A single tryptophan, set in a strand, stood out among the residues of the binding site on the target, a (S)-ureidoglycine aminohydrolase cupin domain-containing protein from Xanthobacter. All structures and binding changes described here were computed, and none was checked by experiment.

Target sequence: MMPMRHRIREAAMTVRSIRFDPRPAVEAASSTTVHEWYQDRTGAFSAGFWASHPCEIAVTYEEDEFCVLIEGTVELTDASGHTETYEAGASFLIPSGFTGTWKSVTAVRKFYVVHLPKAPAAQTSTG

Starting minibinder, 93 residues: NNEEYLEFFANATKEDLEKAKKELEEKLEELRKTRDPEEMREFREELRDFIQAIVDILQDPDYDDEEHRENLLKFMSALRALRHEIYQLMAQQ

In the starting model, the binder's His84 lay against that tryptophan, Trp50. Binder helix 4 ran along the site from the target's Arg41 to its Ile57, while helix 3 met loop residues including Thr42, Glu62 and Leu116. Each mutant was built on the baseline, the best design up to that point.

## Mutant 1

Predicted outcome for Arg69→Glu/Leu73→Tyr/Arg80→Gln: a large loss of affinity. No reliable pose emerged. In the baseline, Arg69 and Leu73 had held the target's Gln39–Arg41 stretch, while Arg80 had hydrogen-bonded to its Gln39 and Gly43 backbone and paired with its Glu63. Changing all three probably disrupted that network, although their separate effects were unresolved.

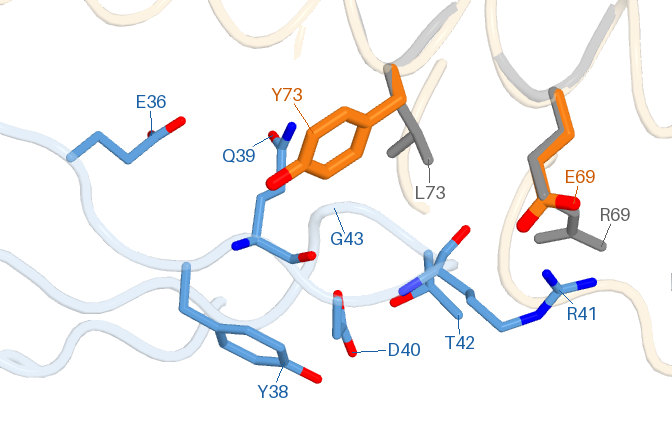
Leu73→Tyr and Arg69→Glu overlaid on the earlier pose near Gln39 and Arg41, with old side chains gray, new ones orange and target residues blue. Throughout, dashed lines are the polar contacts of just the one model drawn; some don't hold up in repeat predictions, and the text doesn't count them.

## Mutant 2

Our calculations indicated that Asp56→Phe/Leu58→Asp strongly disfavored complex formation. The binder could not be placed with confidence. Asp56 had made no lasting target contact, whereas Leu58 had rested against the target's Thr42. Putting a charge at a nonpolar contact was a plausible cause, but the new phenylalanine could also have contributed.

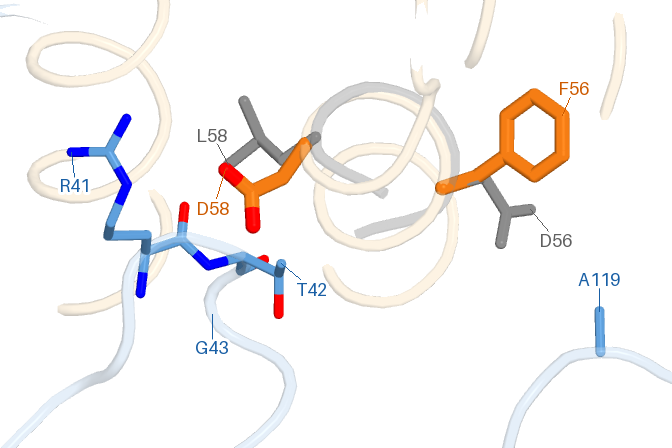
Leu58→Asp and Asp56→Phe overlaid on the earlier pose, with target Arg41, Thr42 and Gly43.

## Mutant 3

Following Ile51→Val/Glu70→Gln/Met76→Gln, the target was predicted to be bound far worse than by the baseline. Again the pose was uncertain. Ile51 had only grazed the target's Glu63 and Leu116, Glu70 had no stable partner there, and Met76 had leaned on its Gln39. Such modest contacts did not readily explain so large a drop.

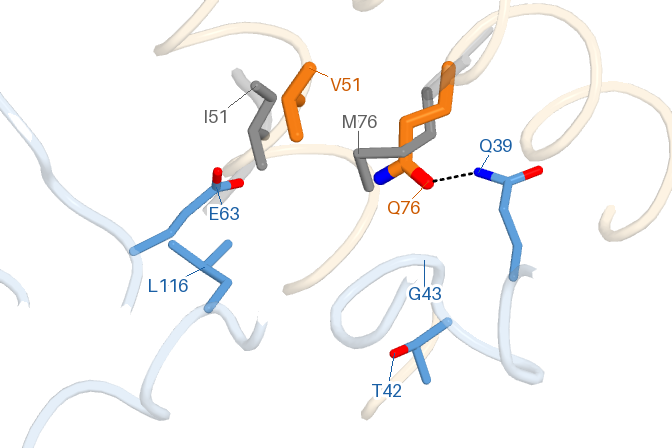
Met76→Gln and Ile51→Val, with target Gln39, Glu63 and Leu116.

## Mutant 4

With Gln52→Tyr/Glu66→Asp/Met76→Gln, the binder was expected to bind less tightly. Tyr52 turned a marginal contact into packing against the target's Leu116 and Ala119, with a hydrogen bond to its Pro117 backbone. However, the shorter Asp66 lost the salt bridge to the target's Arg41. Gln76 hydrogen-bonded to the target's Gln39 and touched Gly43, while the binder's Leu73 lost its backbone hydrogen bond to Gln39. The losses around this loop may have outweighed the additions.

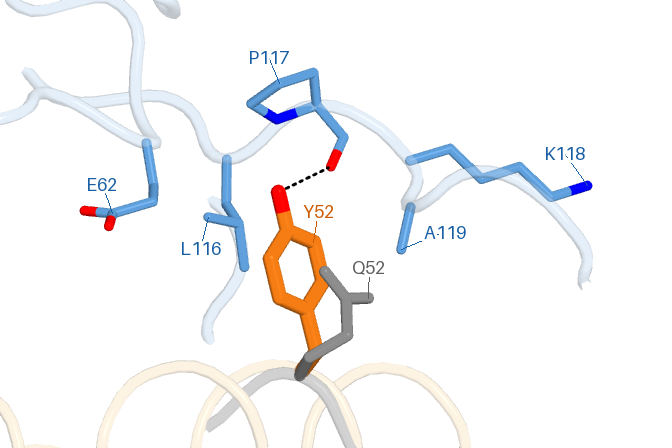
Gln52→Tyr beside target Leu116, Pro117 and Ala119.

## Mutant 5

For Gln52→Glu/Leu73→Ile, the prediction was a loss of affinity. Glu52 settled against the target's Leu116. Ile73 still touched the target's Gln39, but gave up the backbone hydrogen bond to it and the packing against Arg41. Elsewhere the binder's Val55 left the target's Gly43, and its Arg44 gained a hydrogen bond to Thr60. Isoleucine branches closer to the backbone than leucine and may have fitted the loop poorly, though it was not tested alone.

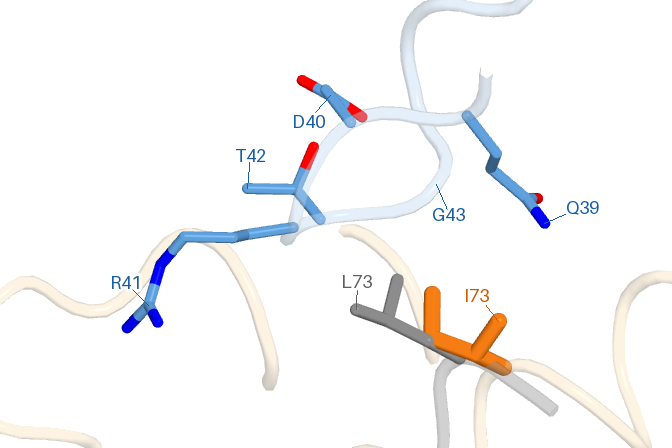
Leu73→Ile beside target Gln39, Arg41 and Gly43.

## Mutant 6

The calculations indicated that Gln52→Tyr/Arg83→Lys favored complex formation. Where glutamine had scarcely reached the target, Tyr52 lay against its Glu62 and Leu116, as suited a broad ring able to cover aliphatic surfaces. Lys83 kept a positive charge beside the acidic pair, bridging to the target's Glu62 where arginine had used Glu63. The binder's Tyr87 also picked up contact with the target's Ile57. Neither mutation could be credited alone, and both entered the baseline.

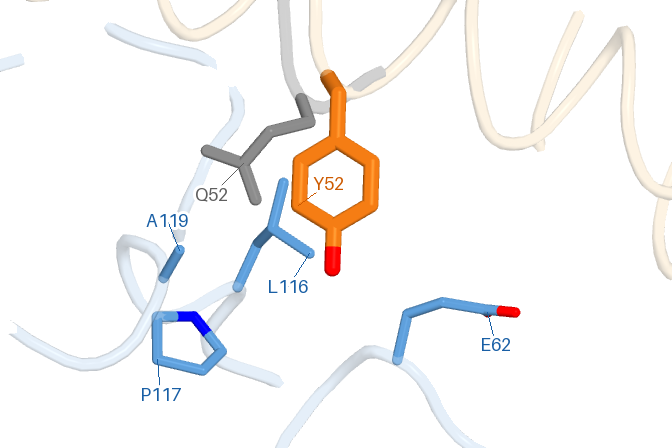
Gln52→Tyr with target Glu62 and Leu116.

## Mutant 7

After Arg44→Ser/Ala91→Ile, the target was predicted to be bound worse than by the baseline. Serine dropped the arginine's hydrogen bond to the target's Thr60 backbone and its salt bridge to Glu62. Ile91 spread beyond the alanine's contact with target Ile57 onto Glu56 and Ala58, but the binder's Tyr87 and Met76 lost their packing against Val59 and Gln39, respectively. The added bulk may have shifted helix 4, though the serine could also have been responsible.

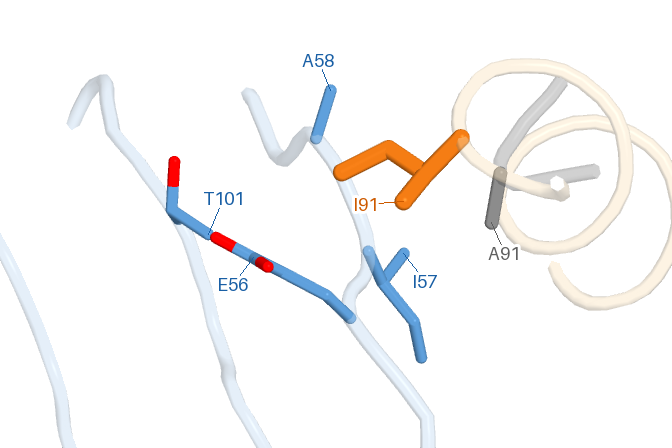
Ala91→Ile against target Glu56, Ile57 and Ala58.

## Mutant 8

Carrying Tyr52→His/Arg80→Leu, the binder was expected to bind much less tightly. No dependable pose was obtained. Histidine offered a smaller, more polar ring to the target's Glu62 and Leu116. Leucine could supply neither the arginine's hydrogen bonds to target Gln39 and Gly43 nor its salt bridge to Glu63, which seemed the likelier problem.

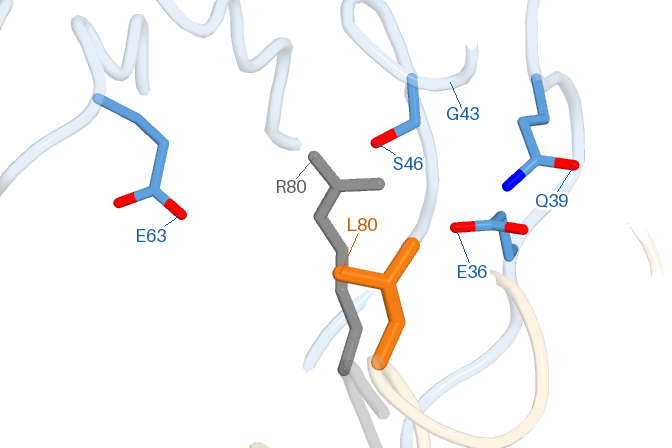
Arg80→Leu near target Gln39, Gly43 and Glu63.

## Mutant 9

Predicted outcome for Met76→Ile: a gain of affinity. Methionine had packed against the target's Gln39, whereas isoleucine only brushed Gln39, Thr42 and Gly43, and the binder's Tyr52 lost contact with Glu62. The contacts therefore did not explain the gain. A compact, less flexible nonpolar side chain may have suited this spot, consistent with the poorer results of both mutants containing Gln76. Ile76 was carried forward.

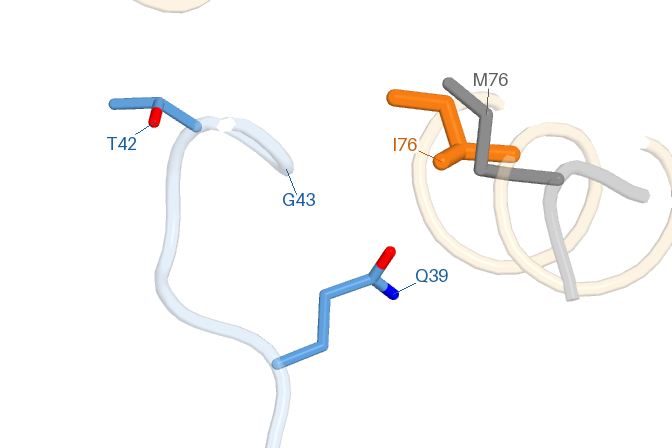
Met76→Ile beside target Gln39, Thr42 and Gly43.

## Mutant 10

Our calculations indicated that Tyr87→Gln/Gln88→Ile/Ala91→Ser favored binding to the target. Tyr87 had covered the target's Ile57–Val59 and hydrogen-bonded to its Thr60 backbone; Gln87 retained only the Val59 contact. Ile88 traded a hydrogen bond to target Ser31 and packing against Thr32 for light contact with both and with Ile57. Ser91 stayed against Ile57 and added a hydrogen bond to the Ala58 backbone, a natural role for a small hydroxyl beside a strand.

Elsewhere, the binder's Arg44 hydrogen-bonded to the Thr60 backbone, Tyr52 regained Glu62, and His84 hydrogen-bonded to Thr32 while leaving Val34. Its Arg80 lost the bond to Gln39. The gain may have reflected a resettling of the whole interface, and all three mutations joined the baseline.

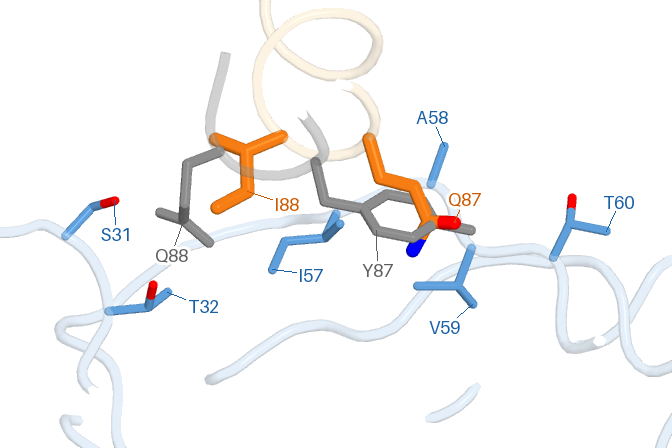
Tyr87→Gln and Gln88→Ile, with target Ser31, Thr32, Ile57 and Val59.

## Mutant 11

Following Leu73→Glu, the target was predicted to be bound far worse than by the baseline. Glu73 kept the backbone hydrogen bond to the target's Gln39 and the contact with Arg41, but no longer packed against Gln39 and formed no salt bridge. The binder's Ile76 moved against the target's Gly43. Partly burying an unpaired carboxylate was probably costly. Together with the tyrosine and isoleucine mutants, this suggested that both leucine's shape and its nonpolar character mattered.

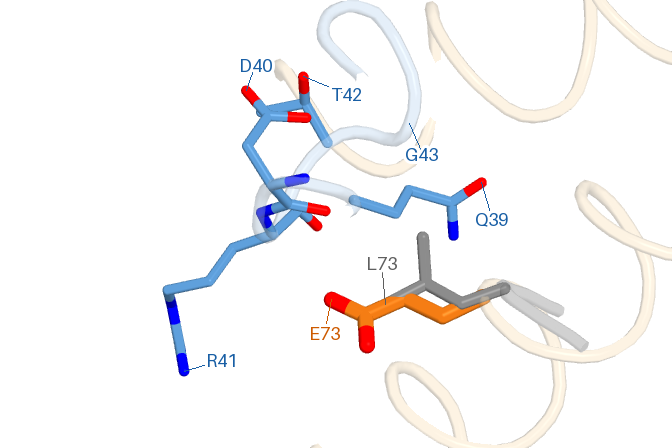
Leu73→Glu beside target Gln39, Asp40 and Arg41.

## Mutant 12

With Glu67→Ala, the binder was expected to bind about as tightly as the baseline. Neither side chain at this helix 4 position made a persistent target contact, so the charge appeared dispensable. The baseline was kept.

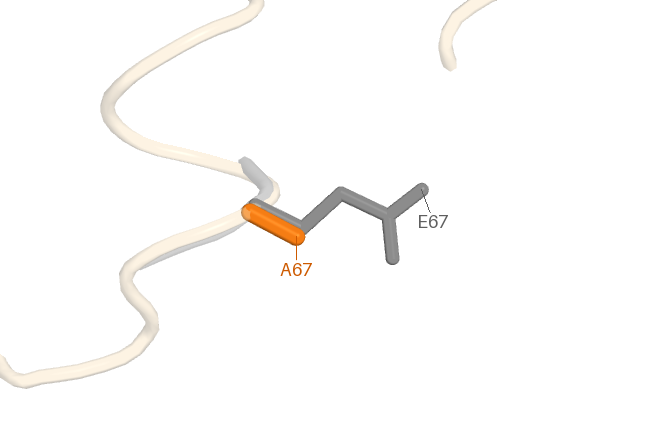
Glu67→Ala, with no target residue near enough to be drawn.

## Mutant 13

For Arg32→Glu/Gln59→Thr/Glu70→Lys, the prediction was essentially no change in affinity. The charge reversals at binder positions 32 and 70 involved no regular target contact. Thr59 loosened the glutamine's packing against the target's Thr42, while the binder's Arg44 gained packing against Thr60. The Gln59 contact therefore seemed minor, and the baseline stood.

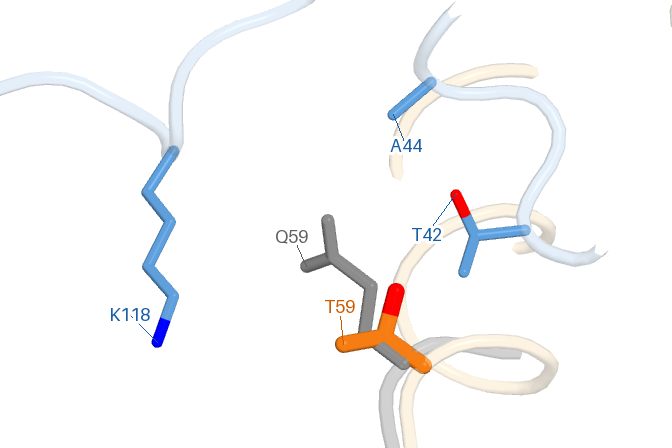
Gln59→Thr near target Thr42, Ala44 and Lys118.

## Mutant 14

The calculations indicated that Ala20→Leu/Glu46→Ala was roughly neutral toward complex formation. These positions, in binder helices 2 and 3, did not engage the target before or after, which probably explained their tolerance. Neither mutation was retained.

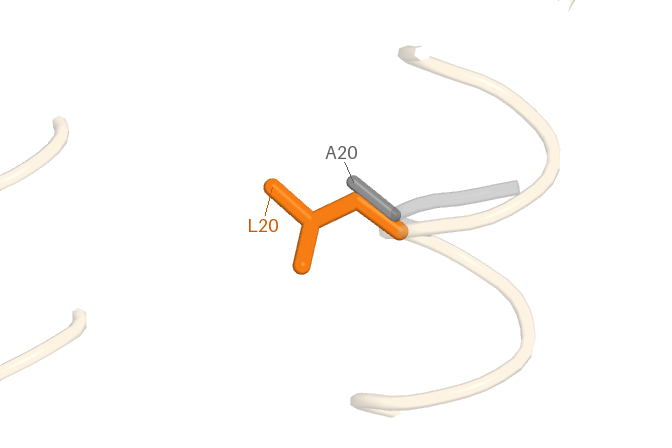
Ala20→Leu, with no target residue within drawing range.

## Mutant 15

After Arg80→Val, the target was predicted to be bound worse than by the baseline. Valine made no lasting target contact, removing the hydrogen bond to the Gly43 backbone and the salt bridge to Glu63. The binder's Gln87 also came away from the target's Val59. This single mutation supported what the glutamine and leucine mutants had suggested: the site appeared to need arginine's reach and charge.

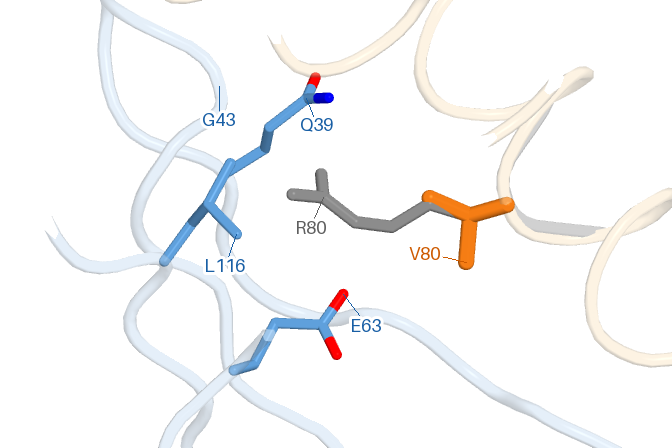
Arg80→Val with target Gln39, Gly43 and Glu63.

## Mutant 16

Carrying Asn1→Ser/Arg44→Phe/Phe75→Leu, the binder was expected to bind about as tightly as the baseline. Positions 1 and 75 made no consistent target contact. Phe44 only skimmed the target's Thr60 and Glu62, losing the arginine's polar bonds, and the binder's Lys83 lost a salt bridge it had been making to Glu63. New packing of binder Leu73, Gln87 and Ile88 against target Thr42, Ile57 and Thr32, respectively, may have compensated. Arg44 thus appeared replaceable in this setting, and the baseline was unchanged.

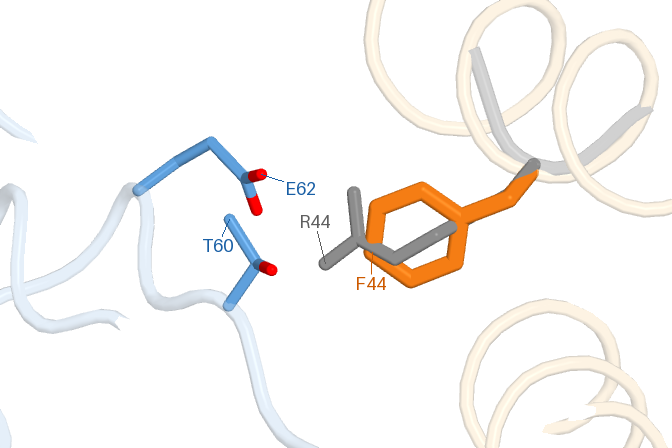
Arg44→Phe beside target Thr60 and Glu62.

## The final design

Mutant 10 was the best overall, carrying Gln52→Tyr/Met76→Ile/Arg83→Lys/Tyr87→Gln/Gln88→Ile/Ala91→Ser. It had a confidently modelled interface and was predicted to bind far better than the start.

Final sequence: NNEEYLEFFANATKEDLEKAKKELEEKLEELRKTRDPEEMREFREELRDFIYAIVDILQDPDYDDEEHRENLLKFISALRALKHEIQILMSQQ

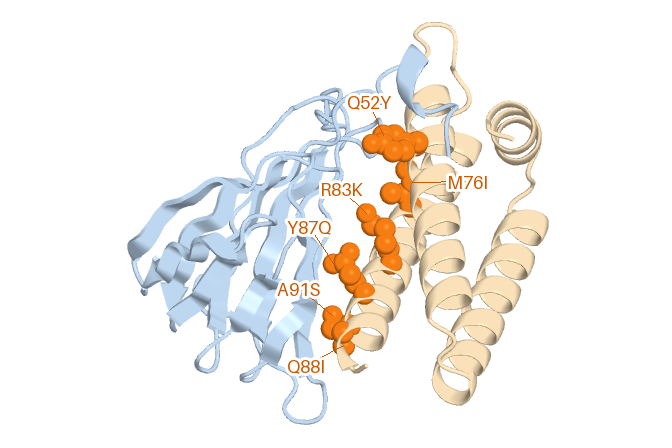
The whole final complex, with the target pale blue, the binder pale orange and side chains that differ from the start as orange spheres.

## What the predictions favored

The clearest preferences lay on binder helix 4: leucine at 73 against the target's Gln39 and Arg41, arginine at 80 linking its Gly43 backbone and Glu63, and a compact nonpolar isoleucine at 76. The binder's Glu66 and Arg69 at target Arg41, Ser77 at Glu36 and Gln39, and His84 at Thr32 and Trp50 persisted in the final model, although none was tested alone.

On helix 3, the models retained nonpolar Val55 and Leu58 against the target's Thr42–Ala44 loop. They favored Tyr52 over the target's Leu116 together with a positive Lys83 at Glu62 and Glu63. Near the target's Ile57–Val59, they favored Gln87, Ile88 and a small, hydrogen-bonding Ser91 as a set.

The predictions argued most directly against a carboxylate at binder position 73 and a short nonpolar residue at 80. Aspartate at 58 or 66, glutamine at 76 and a bulky residue at 91 were suspect, but only on evidence from combined mutations.